Side-chain replacements in a nanobody against ribosomal protein eL30

The target was the eukaryotic large ribosomal subunit protein eL30: MVATKKTKKSLESINSRLQLVMKSGKYVLGYKQTLKMIRHGKVKLVILANNCPALRKSEVEYYAMLAKTGVHHYSGNNIELGTACGKYYRVCTLAIIDPGDSDIIRNMPEQTGEK

The starting nanobody, numbered sequentially along its chain, was: QVQLVESGGGLVQAGGSLRLSCTASGRTFDDYSIAWFRQAPGKEREFLATVDVASGLTYYMDSVKGRFTISRDKGKNTVYLQMDSLKPEDTAVYYCTAANEDDPDEPYWGQGTQVTVSS

Structure prediction before any mutation:
């Protein structure tokens, strides 16, 4: 499956890596906490849902750029990202502090669905 | 604070239908995703379906997909769970909950409504 290929990945592949972060790593959810952690230099990767409001998206991207933090644009919407994180609510913004056992940072999925 | 009140539970024969309501008071309804859970005696609480109030986007667990429909009425601050083709296995206390990503500490929960499906 994904472990033998570091190529293009489906939404299912990134979701599996996200689930492992939720179980074994450290993260914060939401716009406010993501910006806070970016400013503190603690964020390894930011993930944005494809329907993140434009103003919030731009602000997060700007501060991530200043902190040299990578940003991944998730191909799914905020409900899809939320369920991928094991939540029953929408998630527009996720910041990974420590990927734990996940290889999500080394195996950055192909960017898709740019608006 | 958001307060949630479930209603619409009751006794129904297998194959029947029931519509549950979850009415929110307090804070802005649009800030939340509203989800339905159920808990049968001796079992863990089970997530069923969610709707994001602002966008209307939904997600369903496979166990209820095609039988249950979640919807919202923003004008009434209410989320509905339409349950069709009910089975005795659907017997449980049904709860609604409100949560969002920016306030992750504790979701708000209703008190629950009993649904009993007789064969």
């Amino acid at each position: 499956m994904v472990a033998t290929k570091k190529t293009k990945k489906s939404l299912e592949s990134i979701n599996s890596r996200l689930q492992l972060v939720m179980k074994s790593g450290k993260y914060v959810l939401g716009y406010k906490q993501t910006l806070k952690m970016i400013r503190h230099g603690k964020v390894k990767l930011v993930i944005l849902a494809n329907n993140c409001p434009a103003l919030r998206k731009s602000e997060v991207e700007y501060y991530a750029m200043l902190a040299k933090t990578g940003v991944h644009h998730y191909s799914g919407n905020n409900i899809e990202l939320g369920t991928a994180c094991g939540k029953y609510y929408r998630v527009c913004t996720l910041a990974i502090i420590d990927p734990g056992d996940s290889d999500i940072i080394r195996n950055m999925p192909e960017q898709t669905g740019e608006k | 604070q958001v307060q949630l009140v479930e209603s619409g539970g009751g006794l129904v024969q297998a194959g029947g239908s029931l519509r549950l309501s979850c009415t929110a008071s307090g804070r802005t309804f649009d800030d939340y995703s509203i989800a339905w859970f159920r808990q049968a005696p001796g079992k863990e609480r089970e997530f069923l379906a969610t709707v994001d109030v602002a966008s209307g986007l939904t997600y369903y667990m496979d166990s209820v997909k095609g039988r249950f429909t979640i919807s919202r009425d923003k004008g009434k601050n209410t989320v509905y769970l339409q349950m069709d083709s009910l089975k005795p296995e659907d017997t449980a206390v049904y709860y609604c909950t409100a949560a969002n990503e920016d306030d992750p500490d504790e979701p708000y929960w209703g008190q629950g409504t009993q649904v009993t499906v007789s064969s």

All structures and outcomes described here were predicted by computation, and none was tested in the laboratory.

Step 1. The starting nanobody, as the first working design, received Phe29Asp + Asp52Glu + Leu57Phe. Phe29 in CDR1 had no stable contact with the target. In CDR2, Asp52 lay against target Ile79 and formed a salt bridge with Arg90, while Leu57 rested on Asn77 and Ile79. The combination was computed to be strongly unfavorable and was dropped. No reliable binding arrangement emerged. The larger CDR2 side chains may have fitted poorly, or a charge at position 29 may have disturbed CDR1.

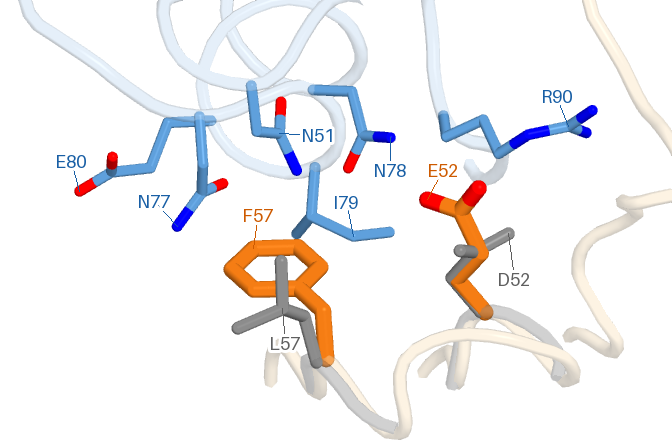
Leu57Phe and Asp52Glu laid onto the earlier design's pose near target Asn77, Ile79 and Arg90, with old side chains in gray, new ones in orange and target residues in blue. In every panel, a dashed line is a polar contact in that particular model; the description keeps to bonds found in a majority of the models.

Step 2. The replacements were Asp31Gln + Thr50Ser + Ala99Ser. The backbone of binder Asp31 was hydrogen-bonded to target Arg90. Thr50 in CDR2 touched target Tyr88 and bonded to its backbone, and Ala99 in CDR3 lay against Tyr88 and Tyr89. Computed to be markedly unfavorable, the set was discarded. Gln31 and Ser50 preserved the old contacts, but Ser99 only grazed the tyrosines and the nanobody shifted. CDR3 gained hydrogen bonds, while binder Ser33 lost its bond to the Arg90 backbone and CDR2 lost packing on Asn77 and Ile79. A polar serine may have suited the aromatic rings poorly, though its effect was not isolated.

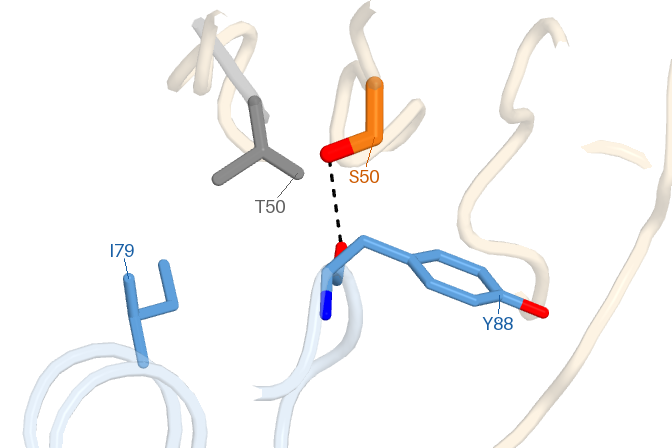
Thr50Ser beside target Ile79 and Tyr88.

Step 3. Thr28Gly removed a CDR1 side chain that had no lasting contact with the target. The replacement was computed to be neutral, and the working design stayed as it was. Gly28 made no contact either, consistent with a position outside the interface.

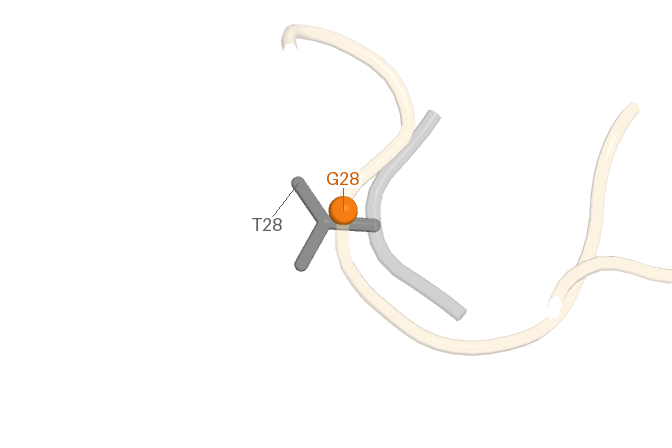
Thr28Gly, with no target residue near enough to be drawn.

Step 4. Asp102Glu lengthened an acidic CDR3 side chain that was hydrogen-bonded to the backbone of target Tyr31. This was computed to be favorable, and the variant became the working design. Glu102 kept that bond, added one to the backbone of target Lys32, and packed against Gly30 and Tyr31. The extra methylene probably brought the carboxylate closer to the start of a target helix, where free backbone NH groups tend to welcome a negative charge.

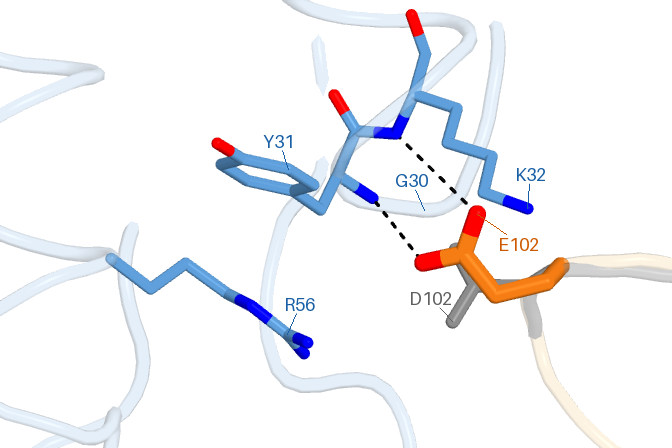
Asp102Glu with target Gly30, Tyr31, Lys32 and Arg56.

Step 5. Ser55Thr added a methyl group to a CDR2 residue that only brushed target Asn78. The computed result was essentially unchanged, and the replacement was not retained. Thr55 lightly touched Asn51 as well as Asn78, apparently too loosely to matter.

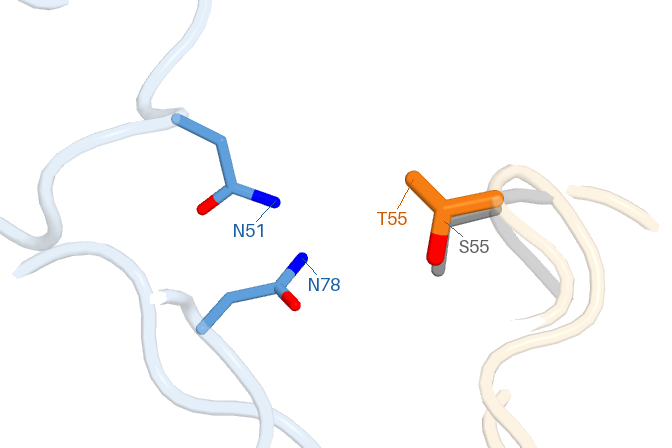
Ser55Thr near target Asn51 and Asn78.

Step 6. Asp31Glu + Leu57Ala + Asn100Ser + Glu102Thr involved all three CDRs. Binder Asp31 bonded through its backbone to target Arg90, Leu57 covered Asn77 and Ile79, Asn100 skimmed Tyr89 and Arg90, and Glu102 bonded to the backbone of Tyr31 and Lys32. The outcome was computed to be highly unfavorable, so the working design stood. The complex could not be modelled with confidence. Alanine offers less packing surface than leucine, and threonine lacks the reach and charge of glutamate, so either loss could have contributed.

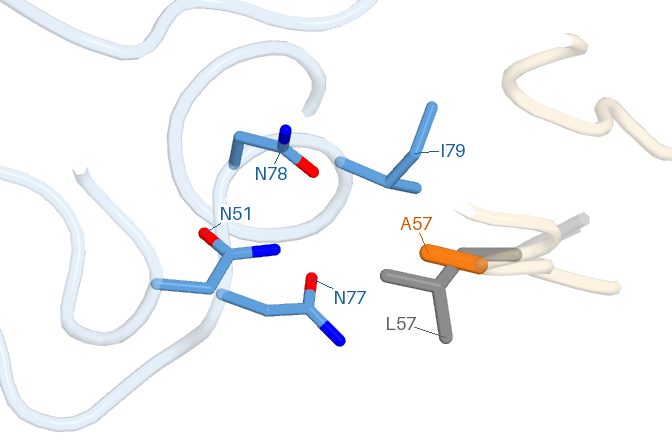
Leu57Ala near target Asn51, Asn77, Asn78 and Ile79.

Step 7. Glu101Asn altered a CDR3 residue that lay against target Gly30, Val91 and Cys92 and was hydrogen-bonded to the backbone of Cys92 and Thr93. This single replacement was computed to be strongly unfavorable and was rejected. It left no dependable pose. Asparagine can form hydrogen bonds, but it is shorter and uncharged, which suggested that this stretch of target backbone required the length of glutamate, its charge, or both.

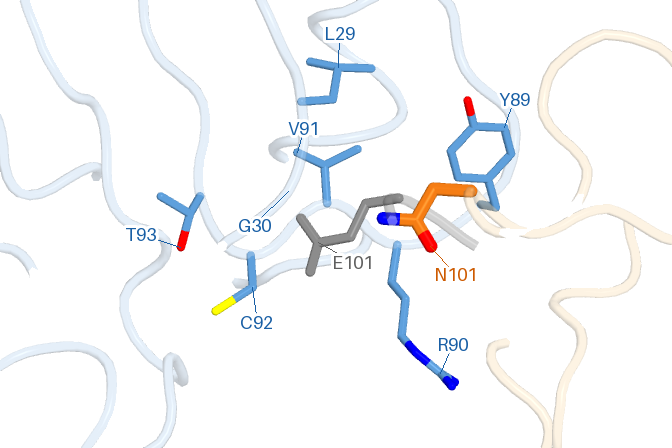
Glu101Asn among target Gly30, Arg90, Val91, Cys92 and Thr93.

Step 8. In Asp31Glu + Ser33Gln + Pro107Ser, two replacements fell in CDR1 and one in CDR3. Binder Asp31 had its backbone bond to target Arg90, Ser33 sat against Tyr89 and bonded to the Arg90 backbone, and Pro107 just reached Tyr88. Together they were computed to be very unfavorable, and none was kept. The placement of the nanobody became uncertain. Glutamine may have been too long for the space that serine filled, although losing the proline could also have loosened CDR3.

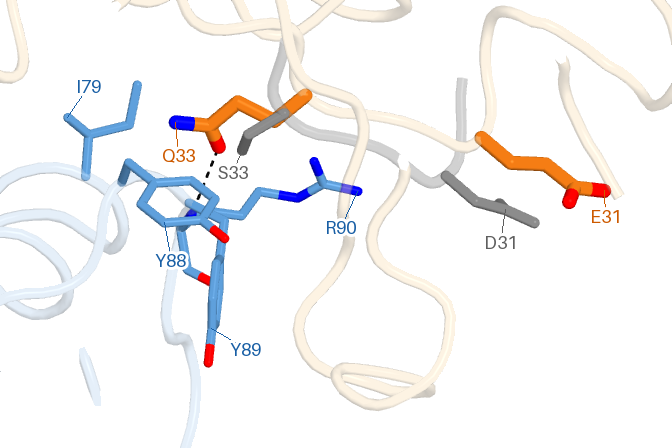
Ser33Gln and Asp31Glu near target Tyr88, Tyr89 and Arg90.

Step 9. Ala35Arg + Pro104Phe + Pro107Ile introduced larger side chains. Ala35 in CDR1 packed against target Tyr88, while the CDR3 prolines 104 and 107 made glancing contact with Tyr89 and Tyr88, respectively. The variant was computed to be sharply unfavorable and was set aside. No credible complex was obtained. A long, charged arginine plausibly crowded the space occupied by Tyr88, and removing the prolines may have changed the shape of the loop.

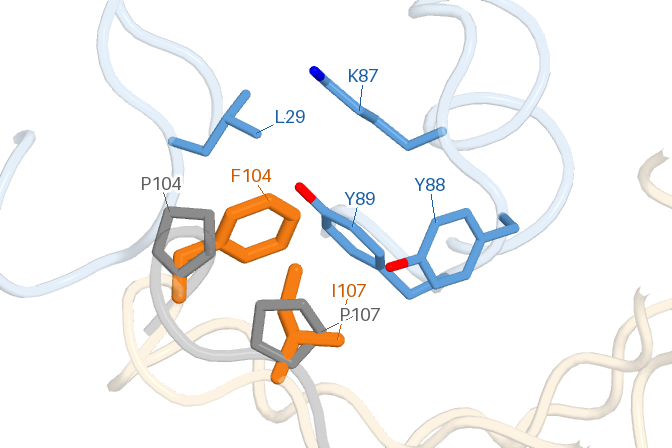
Pro104Phe and Pro107Ile laid onto the earlier design's pose near target Leu29, Lys87, Tyr88 and Tyr89.

Step 10. The next set was Ser33Asp + Tyr59Asn + Glu101Ile. Binder Ser33 contacted target Tyr89 and the Arg90 backbone, Tyr59 in CDR2 leaned on Thr83, and Glu101 bonded to the backbone of Cys92 and Thr93. The computed effect was strongly unfavorable, and the set was abandoned. The nanobody found no well-defined position. An isoleucine side chain cannot make the hydrogen bonds of Glu101, a likely cause given step 7, but the other replacements may have added to the loss.

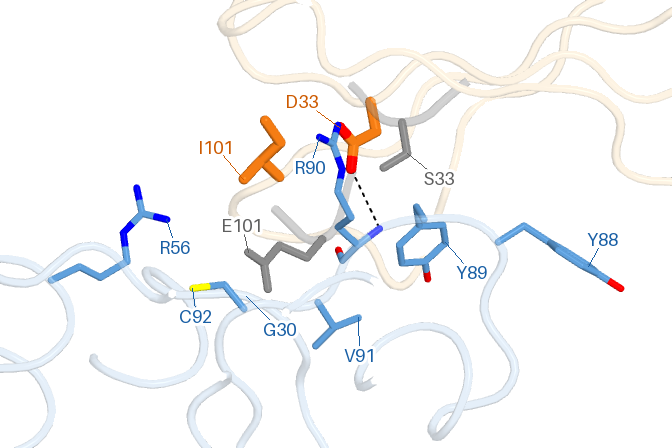
Glu101Ile and Ser33Asp with target Gly30, Tyr89, Arg90, Val91 and Cys92.

Step 11. Ser55Thr + Leu57Gly + Glu102Asp + Pro107Asp changed CDR2 and CDR3. Ser55 and Pro107 lay at the fringe, by target Asn78 and Tyr88. Leu57 rested on Asn77 and Ile79, and Glu102 engaged Gly30, Tyr31 and Lys32. This variant was computed to be decidedly unfavorable and went no further. Thr55 remained peripheral, Gly57 scarcely touched Ile79, Asp107 had no stable contact, and Asp102 kept only the bond to the Tyr31 backbone. Binder Glu101 gained packing on Tyr89, but Thr97 lost it on Tyr88. Reversing step 4 and stripping away the leucine probably both contributed.

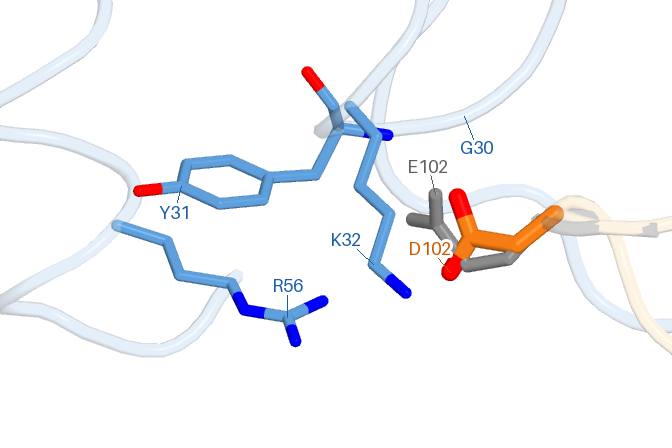
Glu102Asp with target Gly30, Tyr31, Lys32 and Arg56.

Step 12. Glu101Met exchanged the glutamate bonded to the backbone of target Cys92 and Thr93 for an uncharged side chain of similar length. It was computed to be strongly unfavorable, and Glu101 was retained. The model gave no trustworthy pose. Taken with step 7, this implied that neither length nor polarity alone sufficed, and that the carboxylate mattered.

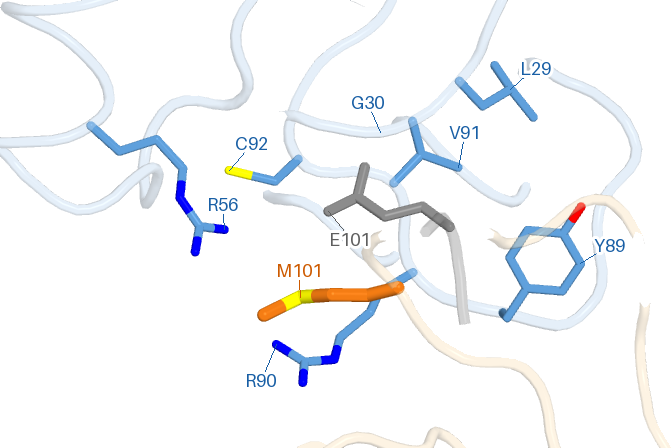
Glu101Met among target Leu29, Gly30, Arg90, Val91 and Cys92.

Step 13. The replacements were Thr58Leu + Tyr59Trp + Glu101Asp + Glu102Thr. In CDR2, Thr58 grazed target Ile79 and Tyr59 lay on Thr83. The glutamates bonded to target backbone, Glu101 at Cys92 and Thr93, and Glu102 at Tyr31 and Lys32. The set was computed to be highly unfavorable and was not adopted. Leu58 and Trp59 reproduced the old contacts. Asp101 packed against Tyr89 and Val91 and still bonded to Cys92, but it lost Gly30 and Thr93, while Thr102 had no steady hold on the target. Shortening both side chains was the likeliest cause.

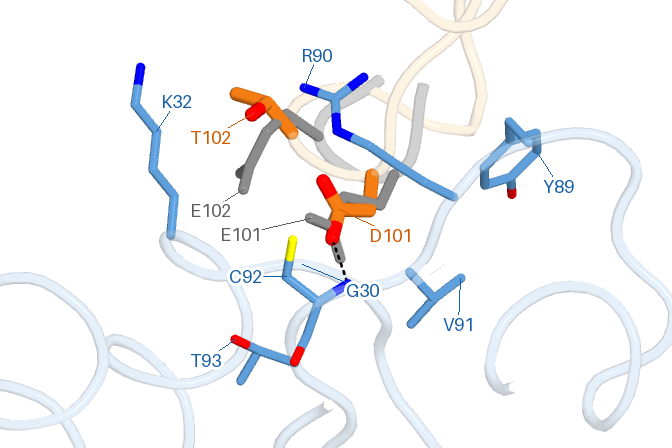
Glu101Asp and Glu102Thr with target Gly30, Lys32, Val91, Cys92 and Thr93.

Step 14. Asp31Trp + Asp52Gln + Asn100Arg + Pro107Val centered on the neighbors of target Arg90. Binder Asp31 bonded to it through the backbone, Asp52 formed the salt bridge, and Asn100 touched it lightly; Pro107 brushed Tyr88. The result was computed to be very unfavorable, and the working design remained. No binding mode was confidently assigned. Removing two negative charges and adding a positive one near an arginine may have been responsible, as may the bulk of tryptophan.

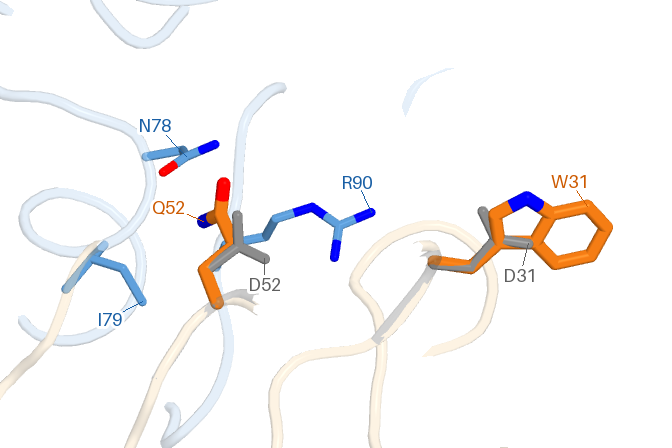
Asp52Gln and Asp31Trp laid onto the earlier design's pose near target Asn78, Ile79 and Arg90.

Step 15. Thr28Gly + Thr50Val + Ser55Thr + Glu106Lys came next. Thr50 packed against target Tyr88 and bonded to its backbone, Ser55 skimmed Asn78, and neither Thr28 nor Glu106 in CDR3 had a stable contact. The combination was computed to be favorable, and all four replacements entered the working design. Val50 gave up the Tyr88 contacts and packed against Ile79, a suitable nonpolar partner, while binder Thr97 also lost its packing on Tyr88. Gly28 and Lys106 made no steady contact, and Thr55 stayed marginal. Because Thr28Gly and Ser55Thr had each been neutral, Val50 or Lys106 probably mattered more, but the contacts did not clearly explain the gain.

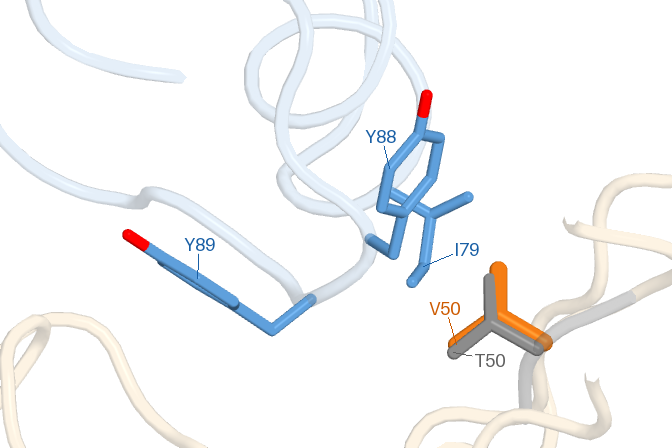
Thr50Val near target Ile79, Tyr88 and Tyr89.

Step 16. Tyr59Lys put a flexible, charged chain in place of the ring that lay on target Thr83. It was computed to make little difference and was not carried forward. Lys59 hydrogen-bonded to Thr83 and packed against Ile79. Binder Asp52 gained a bond to Asn78, and Thr97 and Ala99 regained Tyr88, but Val50 and Leu57 lost Ile79. The gains and losses appeared to cancel.

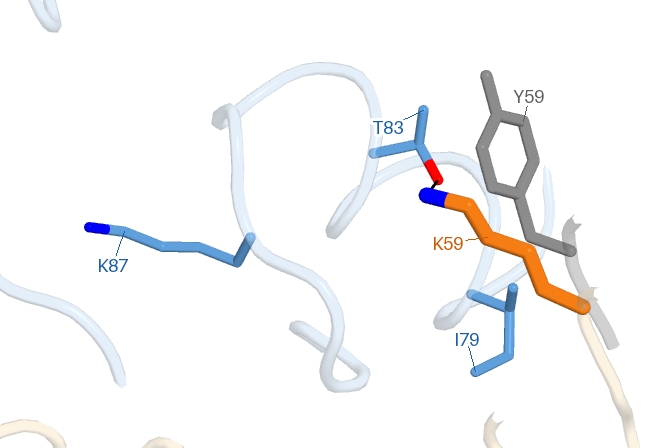
Tyr59Lys with target Ile79, Thr83 and Lys87.

Step 17. In Val50Thr + Leu57Tyr + Glu102Asp + Pro107Asp, two positions returned to their starting residues. Val50 touched target Ile79, Leu57 covered Asn77 and Ile79, Glu102 bonded to the Tyr31 and Lys32 backbone, and Pro107 had no stable contact. The variant was computed to be markedly unfavorable and was discarded. Thr50 recovered its contacts with Tyr88, Tyr57 extended to Asn51, and Asp107 hydrogen-bonded to Tyr88, but Asp102 only grazed Gly30 and Tyr31. The added contacts apparently could not offset losses such as the backbone bonds of Glu102.

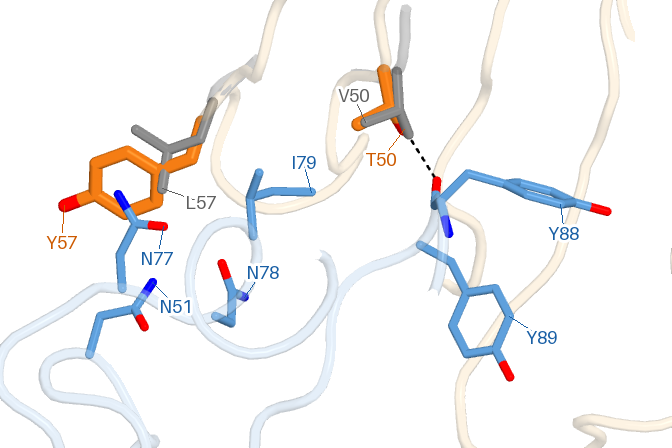
Leu57Tyr and Val50Thr near target Asn51, Asn77, Ile79 and Tyr88.

Step 18. Tyr59Lys + Ala99Ile + Asp103Glu altered one CDR2 and two CDR3 positions. Tyr59 lay on target Thr83, Ala99 touched Tyr89, and Asp103 had no lasting contact. The set was computed to be favorable and became the working design. Ile99 packed against both Tyr88 and Tyr89, while Glu103 remained free of the target. Lys59 lay along Ile79 and Tyr88 and bonded to Thr83 and the Lys87 backbone. Binder Asp52, Thr97 and Glu101 gained contacts with Asn78, Tyr88 and Leu29, respectively, while Val50, Asp52 and Leu57 lost Ile79. Since Tyr59Lys alone had been neutral, fuller nonpolar packing by Ile99 was a plausible contributor, though it was never tested separately.

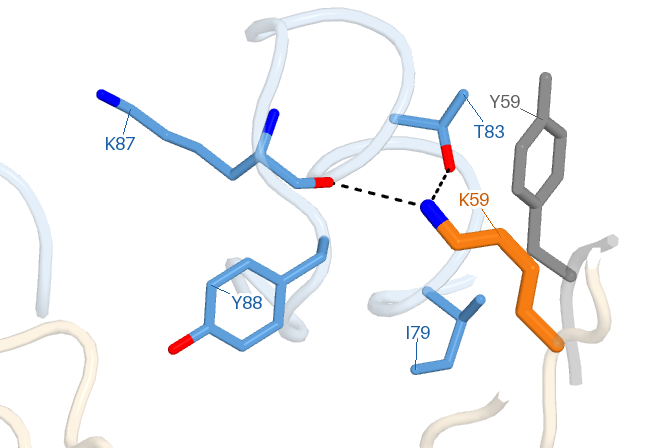
Tyr59Lys with target Ile79, Thr83, Lys87 and Tyr88.

The design from step 18 was the best overall. It carried Thr28Gly + Thr50Val + Ser55Thr + Tyr59Lys + Ala99Ile + Asp102Glu + Asp103Glu + Glu106Lys and was computed to be far more favorable than the start, with a confidently modelled interface.

Its sequence was: QVQLVESGGGLVQAGGSLRLSCTASGRGFDDYSIAWFRQAPGKEREFLAVVDVATGLTKYMDSVKGRFTISRDKGKNTVYLQMDSLKPEDTAVYYCTAINEEEPDKPYWGQGTQVTVSS

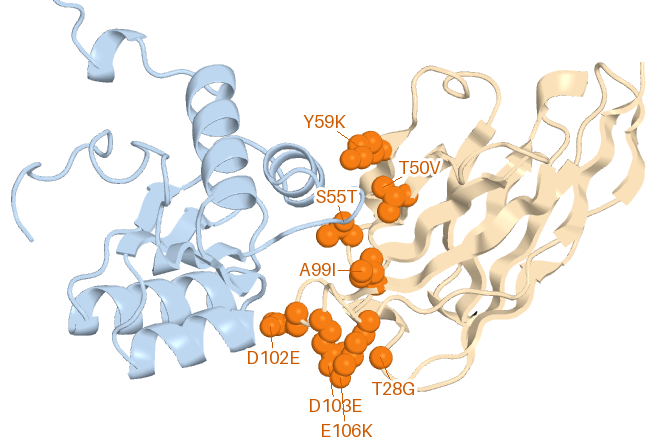
The whole final complex, with the target in pale blue, the nanobody in pale orange and the side chains that differ from the start as orange spheres.

The predictions favored, most clearly, glutamates at binder positions 101 and 102, long enough to bring their carboxylates to the target backbone. In the final model, Glu101 bonded to Cys92 and Thr93 and formed a salt bridge with Arg90, while Glu102 bonded to target Tyr31, Lys32 and Gln33. Shorter or uncharged residues at either position were unfavorable wherever they appeared.

Target Tyr88 and Tyr89 were best served by a largely nonpolar surface, formed by binder Ala35, Phe37, Phe47, Thr97 and Ile99, with a small Ser33 beside Tyr89. Target Arg90 was met by the salt bridge from binder Asp52, the side chain of Ser33 and the backbone of Asp31. Along the neighboring target helix, binder Leu57 rested on Asn77, and Lys59 combined packing on Ile79 with a hydrogen bond to Thr83, although lysine alone brought no gain.

The predictions argued for avoiding larger or charged residues at binder positions 33 and 35, and against replacing Asp52, Leu57 or Pro107, with the caution that these were only tried in combinations. Binder positions 28 and 55 tolerated the replacements tried but offered no predicted benefit on their own.